Mutational analysis of a minibinder against very short patch repair endonuclease

The target was very short patch repair endonuclease: MTDVHNTATRSRNMAAIKGKDSKPEMIVRRSLHKAGFRYRLHAAELPGKPDLVFPKYKAVIFIQGCFWHQHQCSMFHWPKSRTEWWVKKISANRSYDEAVQDKLRELGWRVLLVWECALKGKARYSSEQWLDLVTLWLREGNSFNELPPS

The starting binder was a 73-residue minibinder: MKDEKLKKLFSKLMEVSDKYNELQEKIFYRVIESGDEDDIPEEDFKELIKASDKFDKVLEEYKKEKKKRREEQ

Folding the sequences together gives this model.
């Protein structure tokens, strides 16, 4: 007898992730476009291929997954198997992130990290909150920031 | 000469990271489908390890060259 409970749980989880939530990147792009910001998508010529590029503001936005980039938030958990391997690899991911951020800033770009948890989950910003924070940073922000703030 | 070496290393780093990122995204999607973040198929994990090792080597070379250039100022 197949375990219907496990199958139904997995199906419901997938539907909840894919069906109810728009992709965070699409929400970000649509909101900024409606607010009148012009941007380029996935500029392959820039270090790290930022998700959004704003030439007018000399700024880039990365939408970061909290697991792979070790964001210190409730969405991050160390895997219970192969833990030592994961610690090493996620640390290397952070080192690469820093190298990319440093290179972009050397080229004169301002960098904003928008963490997955700012856009999804219980601690997420509303669309209005998110848009206000990002537009303020685009116009007046420093060379590096992140949402949520550290 | 040293500027050119650092530029070539960074370009190589970006290249190997593309393959590594593809595998990370593929594996993350499978974990979401299974409902278990630690349930990674062994074959996919072996492929991830290979890409990760290549990425690690280039990253360490880049970090060494960047540190050496800073110290030579």
């Amino acid at each position: 007898m197949t375990d219907v409970h496990n199958t139904a749980t997995r199906s419901r989880n997938m539907a909840a992730i894919k069906g109810k939530d728009s992709k965070p990147e699409m929400i970000v792009r649509r909101s900024l476009h409606k607010a009148g910001f012009r941007y380029r998508l996935h500029a392959a010529e820039l270090p790290g291929k930022p998700d959004l590029v704003f030439p007018k503001y000399k700024a880039v936005i990365f939408i970061q997954g909290c697991f792979w980039h070790q964001h210190q938030c409730s969405m991050f958990h160390w895997p219970k198997s192969r833990t030592e391997w994961w610690v090493k690899k996620i640390s290397a991911n952070r080192s690469y992130d820093e190298a990319v951020q440093d290179k972009l800033r050397e080229l004169g770009w301002r960098v904003l990290l928008v963490w997955e948890c700012a856009l999804k989950g219980k601690a997420r910003y509303s669309s209005e909150q998110w848009l206000d924070l990002v537009t303020l940073w685009l116009r007046e922000g420093n060379s590096f920031n992140e949402l949520p703030p550290s | 000469m040293k500027d050119e070496k650092l530029k070539k290393l960074f370009s190589k780093l970006m290249e190997v990271s593309d393959k590594y990122n593809e595998l990370q995204e593929k594996i993350f999607y499978r974990v979401i489908e299974s409902g278990d973040e630690d349930d990674i198929p062994e074959e996919d994990f072996k492929e991830l390890i290979k890409a990760s090792d290549k990425f690690d080597k280039v990253l360490e070379e880049y970090k060494k060259e960047k540190k050496k250039r800073r110290e030579e100022q």

All structures were predicted, and each effect came from comparing computed interfaces rather than from measurement.

Introducing E to I at position 33 gave no appreciable shift in predicted binding. In the binder's first helix, E33 had no stable partner, whereas I33 lay against target M14 and I17. The added hydrophobic contact brought no evident benefit, and the mutation was not kept.

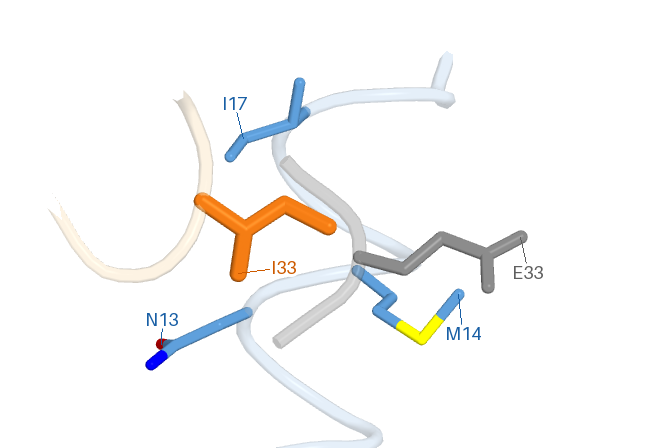
E to I at position 33 near target N13, M14 and I17, with the old side chain gray, the new one orange and target residues blue. Only one of the repeated predictions is pictured each time, with dashes for its possible hydrogen bonds; the text follows the consensus of the predictions, so the two can differ.

For the mutant with S to W at position 34, the modelled interface bound about as before. This first-helix serine made no consistent contact, and even the bulky tryptophan only grazed target N13. S34 was retained.

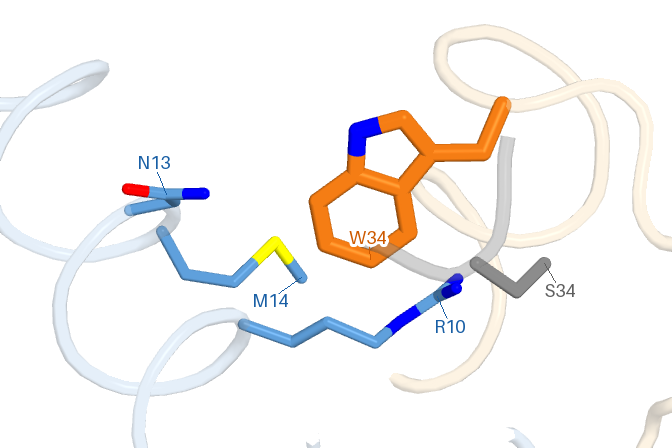
S to W at position 34, with target R10, N13 and M14.

When S to G at position 34 was made, predicted recognition of the target continued essentially unaltered. Neither residue engaged the target steadily, and serine again stayed. Tolerance of both glycine and tryptophan suggested that side-chain size mattered little here.

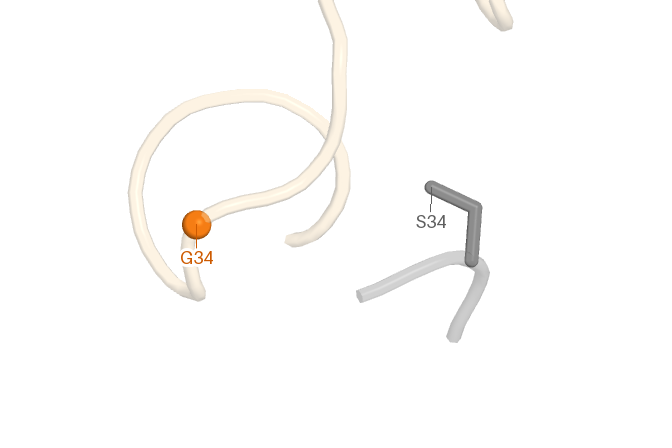
S to G at position 34, with no target residue close enough to show.

Introduced into the parent sequence, M to E at position 14 produced no net change in computed binding. In the first helix, packing against target P47 gave way to a hydrogen bond with the backbone of target G48. One interaction may have compensated for the other, and methionine was kept.

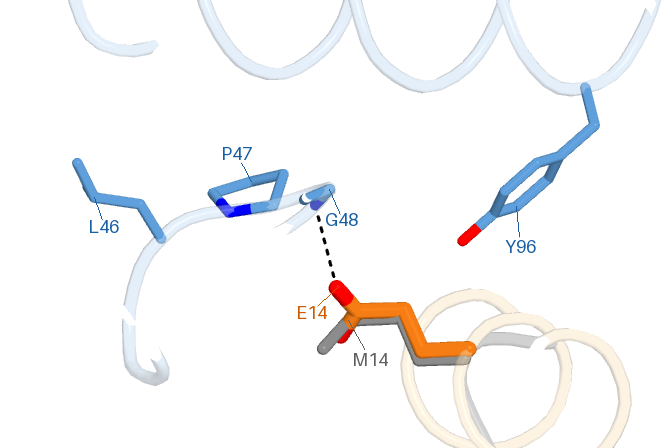
M to E at position 14, with target L46, P47, G48 and Y96.

A binder with D to H at position 38 was predicted to bind about as strongly as the parent sequence. Either side chain at this loop position merely brushed target S81, which probably left little to gain or lose. D38 remained.

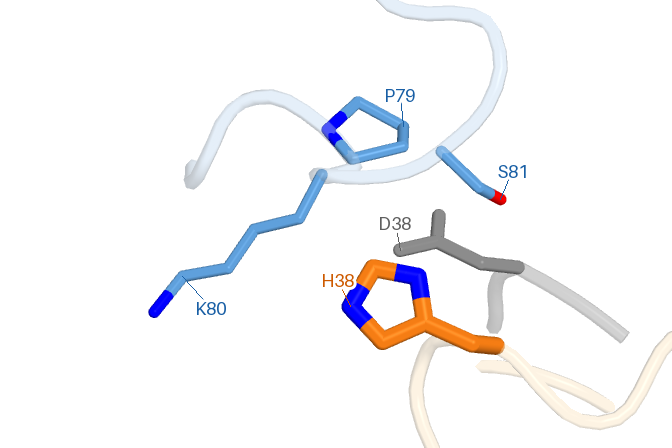
D to H at position 38, with target P79, K80 and S81.

The mutant combining F to Y at position 10 with Q to V at position 24 was classed as affinity-reducing in the prediction and was discarded. In the first helix, F10 had rested against target P47, V100 and K103, while Q24 had contacted target W68 and hydrogen-bonded to target N93. The mutant could not be placed reliably on the target. A hydroxyl in a largely nonpolar site or valine's inability to form the hydrogen bond could have been responsible, but the mutations were not tested separately.

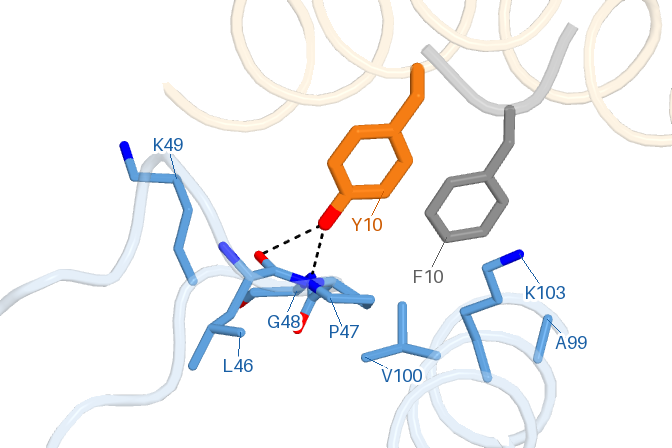
F to Y at position 10, with target residues including P47, A99, V100 and K103.

Introducing K to N at position 63 improved predicted binding, and this mutant became the parent sequence. In the second helix, K63 had made only glancing contact with target S95, whereas N63 hydrogen-bonded to it. The short amide was probably better placed to meet the serine than the long, flexible lysine. Elsewhere, binder M14 gained contact with target Y96 and V100, and binder S52 lost its packing against target K89.

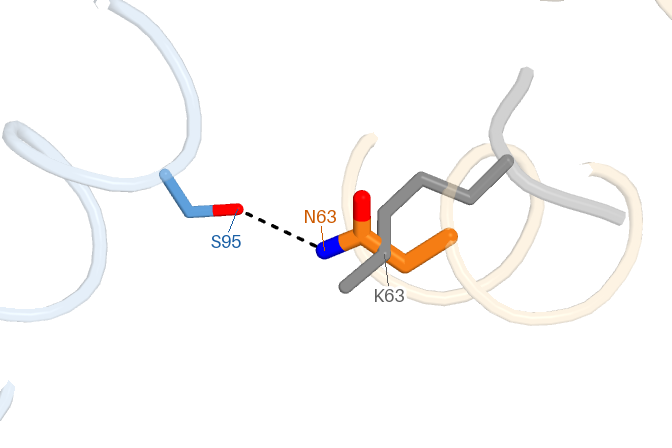
K to N at position 63, with target S95.

For the mutant with F to W at position 10 and Q to W at position 24, the interface was predicted to bind worse, and neither mutation was kept. W10 added target A99 to the contacts of F10. W24 spread across target W68, W86, K89, I90 and N93 but lacked the hydrogen bond to N93. The binder shifted, bringing its I27 and S52 against target W86 and K89, respectively, while its M14 left target P47 and V100 and its Y62 left target A99. The larger rings may therefore have gained local contacts at the expense of the overall fit.

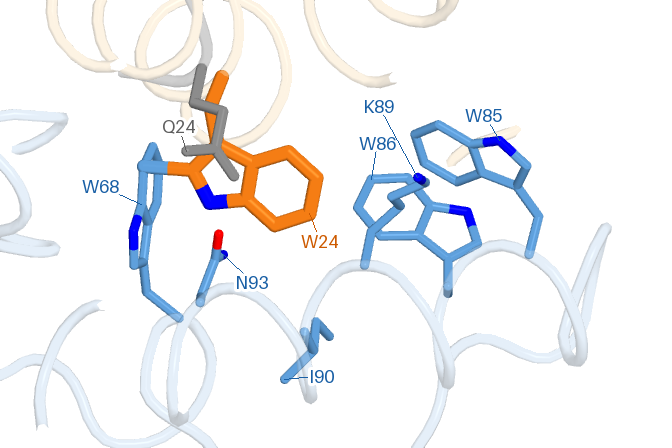
Q to W at position 24, with target W68, W85, W86, K89, I90 and N93.

When F to Y at position 45 was made, predicted recognition deteriorated sharply, so phenylalanine stayed. F45, in the second helix, had lain against target R82 and W85, and the mutant had no dependable bound arrangement. Because tyrosine adds only a hydroxyl, the site probably lacked either room or a hydrogen-bonding partner at the ring tip.

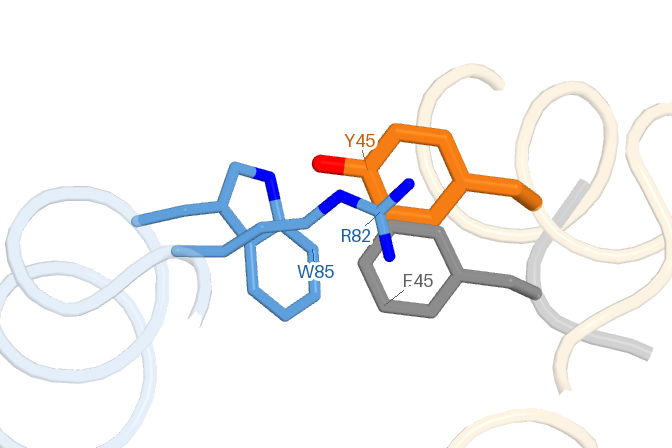
F to Y at position 45, with target R82 and W85.

Introduced into the parent sequence, L to Q at position 13 produced a large loss in predicted binding and was rejected. L13, in the first helix, had packed against target Y96, whereas the mutant's position on the target was uncertain. A polar amide was presumably a poor substitute for leucine beside this aromatic ring.

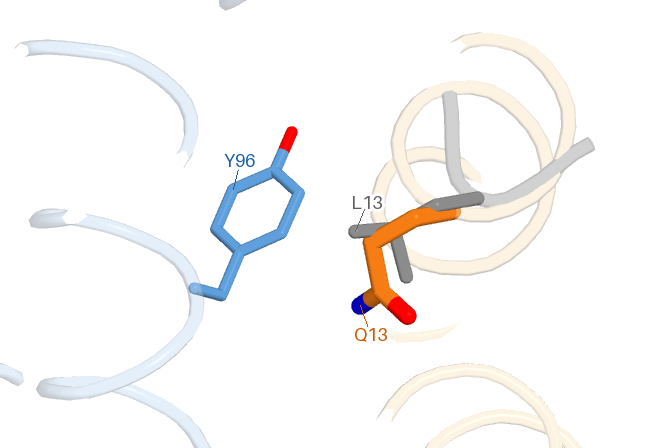
L to Q at position 13, overlaid on the parent complex, with target Y96.

A binder with Y to D at position 62 was predicted to bind far more weakly than the parent sequence and was set aside. Y62, in the second helix, had covered target A99, and no reliable complex emerged with aspartate. Placing a charge beside this nonpolar residue may have been costly, as may aspartate's low helix propensity.

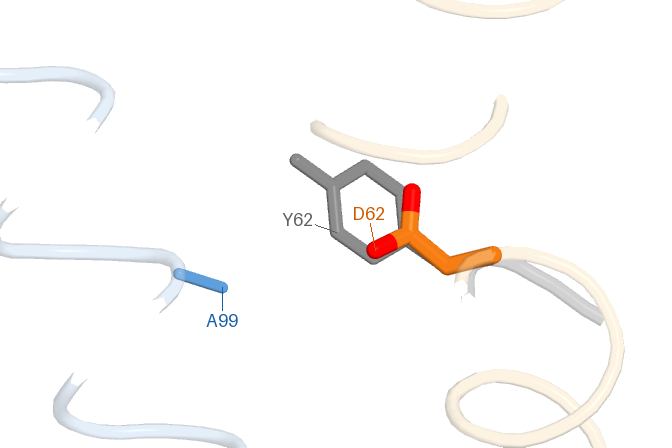
Y to D at position 62, overlaid on the parent complex, with target A99.

The mutant combining D to E at position 18 with Y to L at position 62 was classed as neutral for predicted affinity and was not adopted. In the first helix, E18 preserved the salt bridge to target K49, while L62 scarcely reached target A99. Unless E18 masked a loss, the ring at position 62 was dispensable, suggesting that the preceding decline arose from aspartate itself.

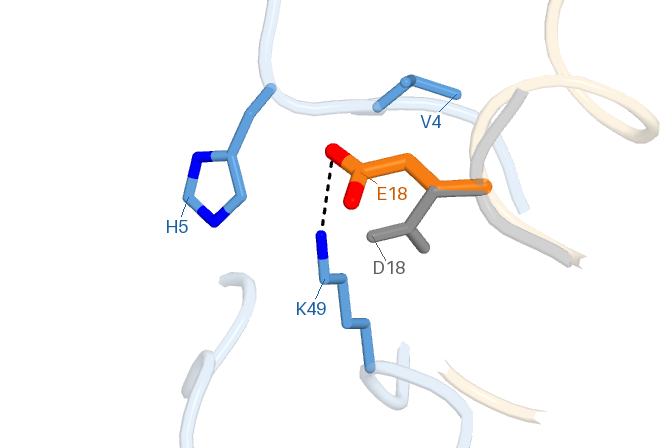
D to E at position 18, with target V4, H5 and K49.

Introducing F to Q at position 28 improved predicted binding, and the mutation was carried forward. In the first helix, F28 had contacted target F67 and W68, whereas Q28 kept only W68. The binder shifted, its Y20 gaining packing against target N93 and its N21 a hydrogen bond to target Y96, although binder E25 approached the like-charged target E25. The slimmer, flexible side chain may have let the helix settle more favorably.

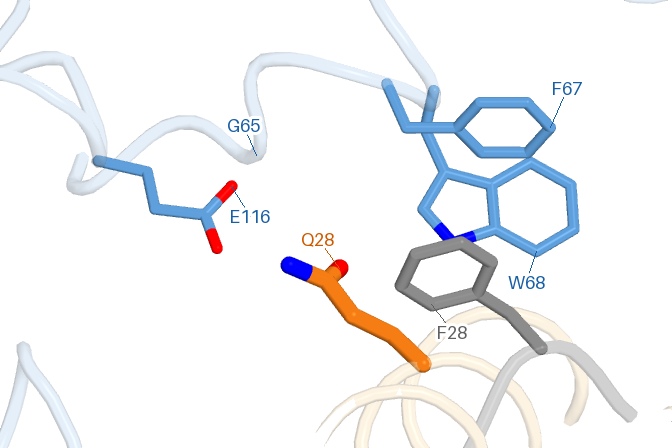
F to Q at position 28, with target G65, F67, W68 and E116.

For the mutant with Y to D at position 20 and E to T at position 37, the modelled interface bound better, and both mutations entered the parent sequence. In the first helix, Y20 had contacted target K89 and N93 and hydrogen-bonded to the latter, while D20 formed a salt bridge with K89. In the loop, E37 had touched target H77, while T37 sat against target P79 and W86. Binder F10 and D18 gained packing against target V100 and K49, respectively, and binder Q28 hydrogen-bonded to target W68. Binder M14 lost contact with target Y96 and V100, and binder S17 lost its hydrogen bond to target Y96. Charge pairing, better loop packing or both could explain the gain.

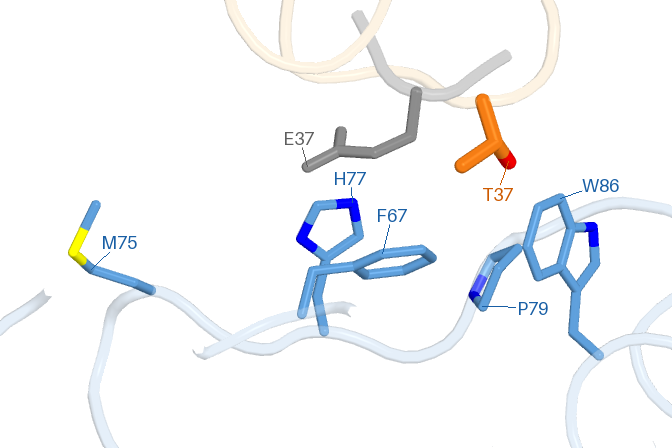
E to T at position 37, with target F67, M75, H77, P79 and W86.

When N to G at position 21 and V to M at position 31 were made together, predicted recognition remained much the same, and neither was kept. These first-helix positions had no persistent target contact in either the parent sequence or the mutant, consistent with their tolerance of change.

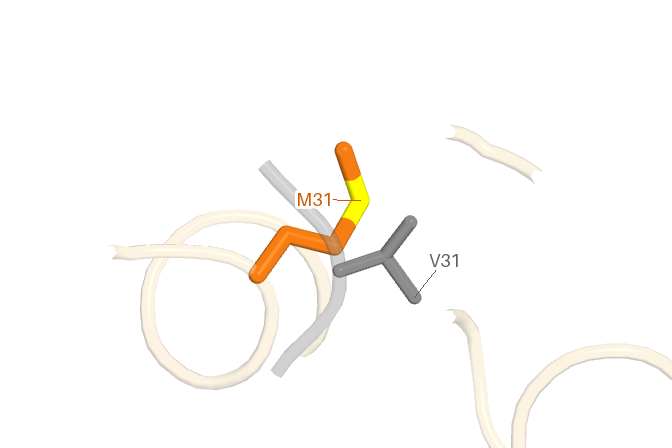
V to M at position 31, with no target residue close enough to show.

Introduced into the parent sequence, D to E at position 38 produced no net change in expected binding. The loop aspartate by then hydrogen-bonded to target S81, and glutamate did likewise. The extra length apparently offered nothing, and D38 stayed.

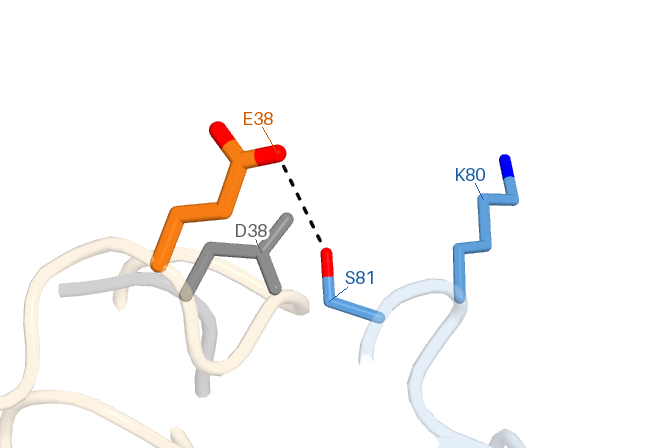
D to E at position 38, with target K80 and S81.

A binder with Y to H at position 29 was predicted to bind about as strongly as the parent sequence and was not adopted. In the first helix, Y29 had leaned on target M14 and K18, whereas H29 had no stable partner. Target W68 also lost its hydrogen bond with binder Q28 and its packing with binder L48. These losses did not account for the neutral outcome.

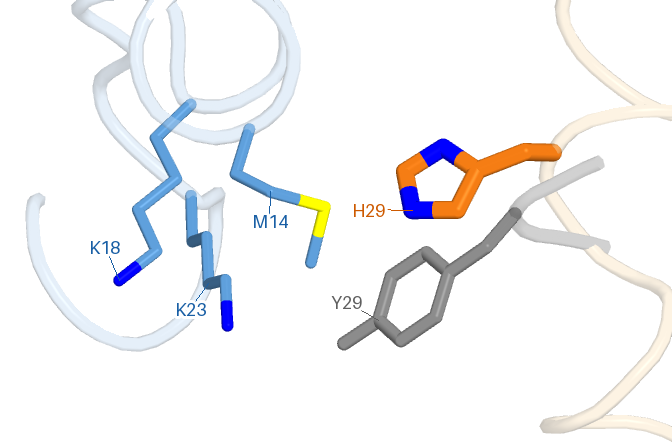
Y to H at position 29, with target M14, K18 and K23.

The best design carried D20, Q28, T37 and N63, had a confidently modelled interface and was predicted to bind far better than the starting binder: MKDEKLKKLFSKLMEVSDKDNELQEKIQYRVIESGDTDDIPEEDFKELIKASDKFDKVLEEYNKEKKKRREEQ

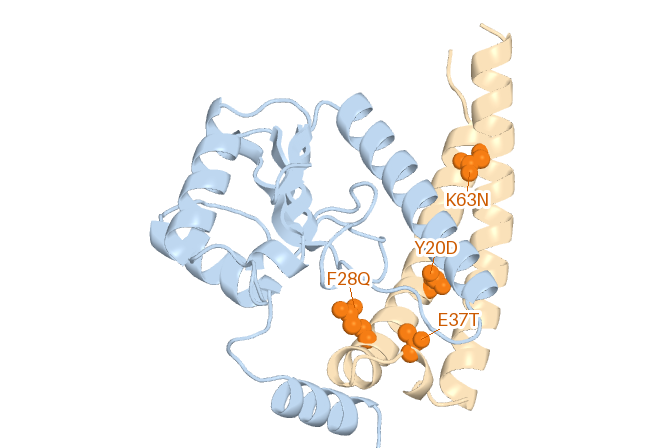
The final complex, with the target pale blue, the binder pale orange and side chains that differ from the start as orange spheres.

Overall, the predictions favored nonpolar binder anchors, most clearly L13 against target Y96 and F45 against target R82, W85 and W86. Binder F10, in the patch around target P47 and V100, and binder Q24, against target W68, also appeared important, although they were only mutated together. Around these, the favored binder had a short amide at position 63 for target S95, glutamine at 28 for target W68 and an acid at 18 for target K49. Aspartate at 20 for target K89 and threonine at 37 for target P79 and W86 were favored as a pair. The substitutions tried at binder positions 14, 21, 29, 31, 33, 34 and 38 made little difference. The predictions argued against added polarity at 13 or 45, aspartate at 62, and replacing F10 and Q24 with either tyrosine and valine or two tryptophans.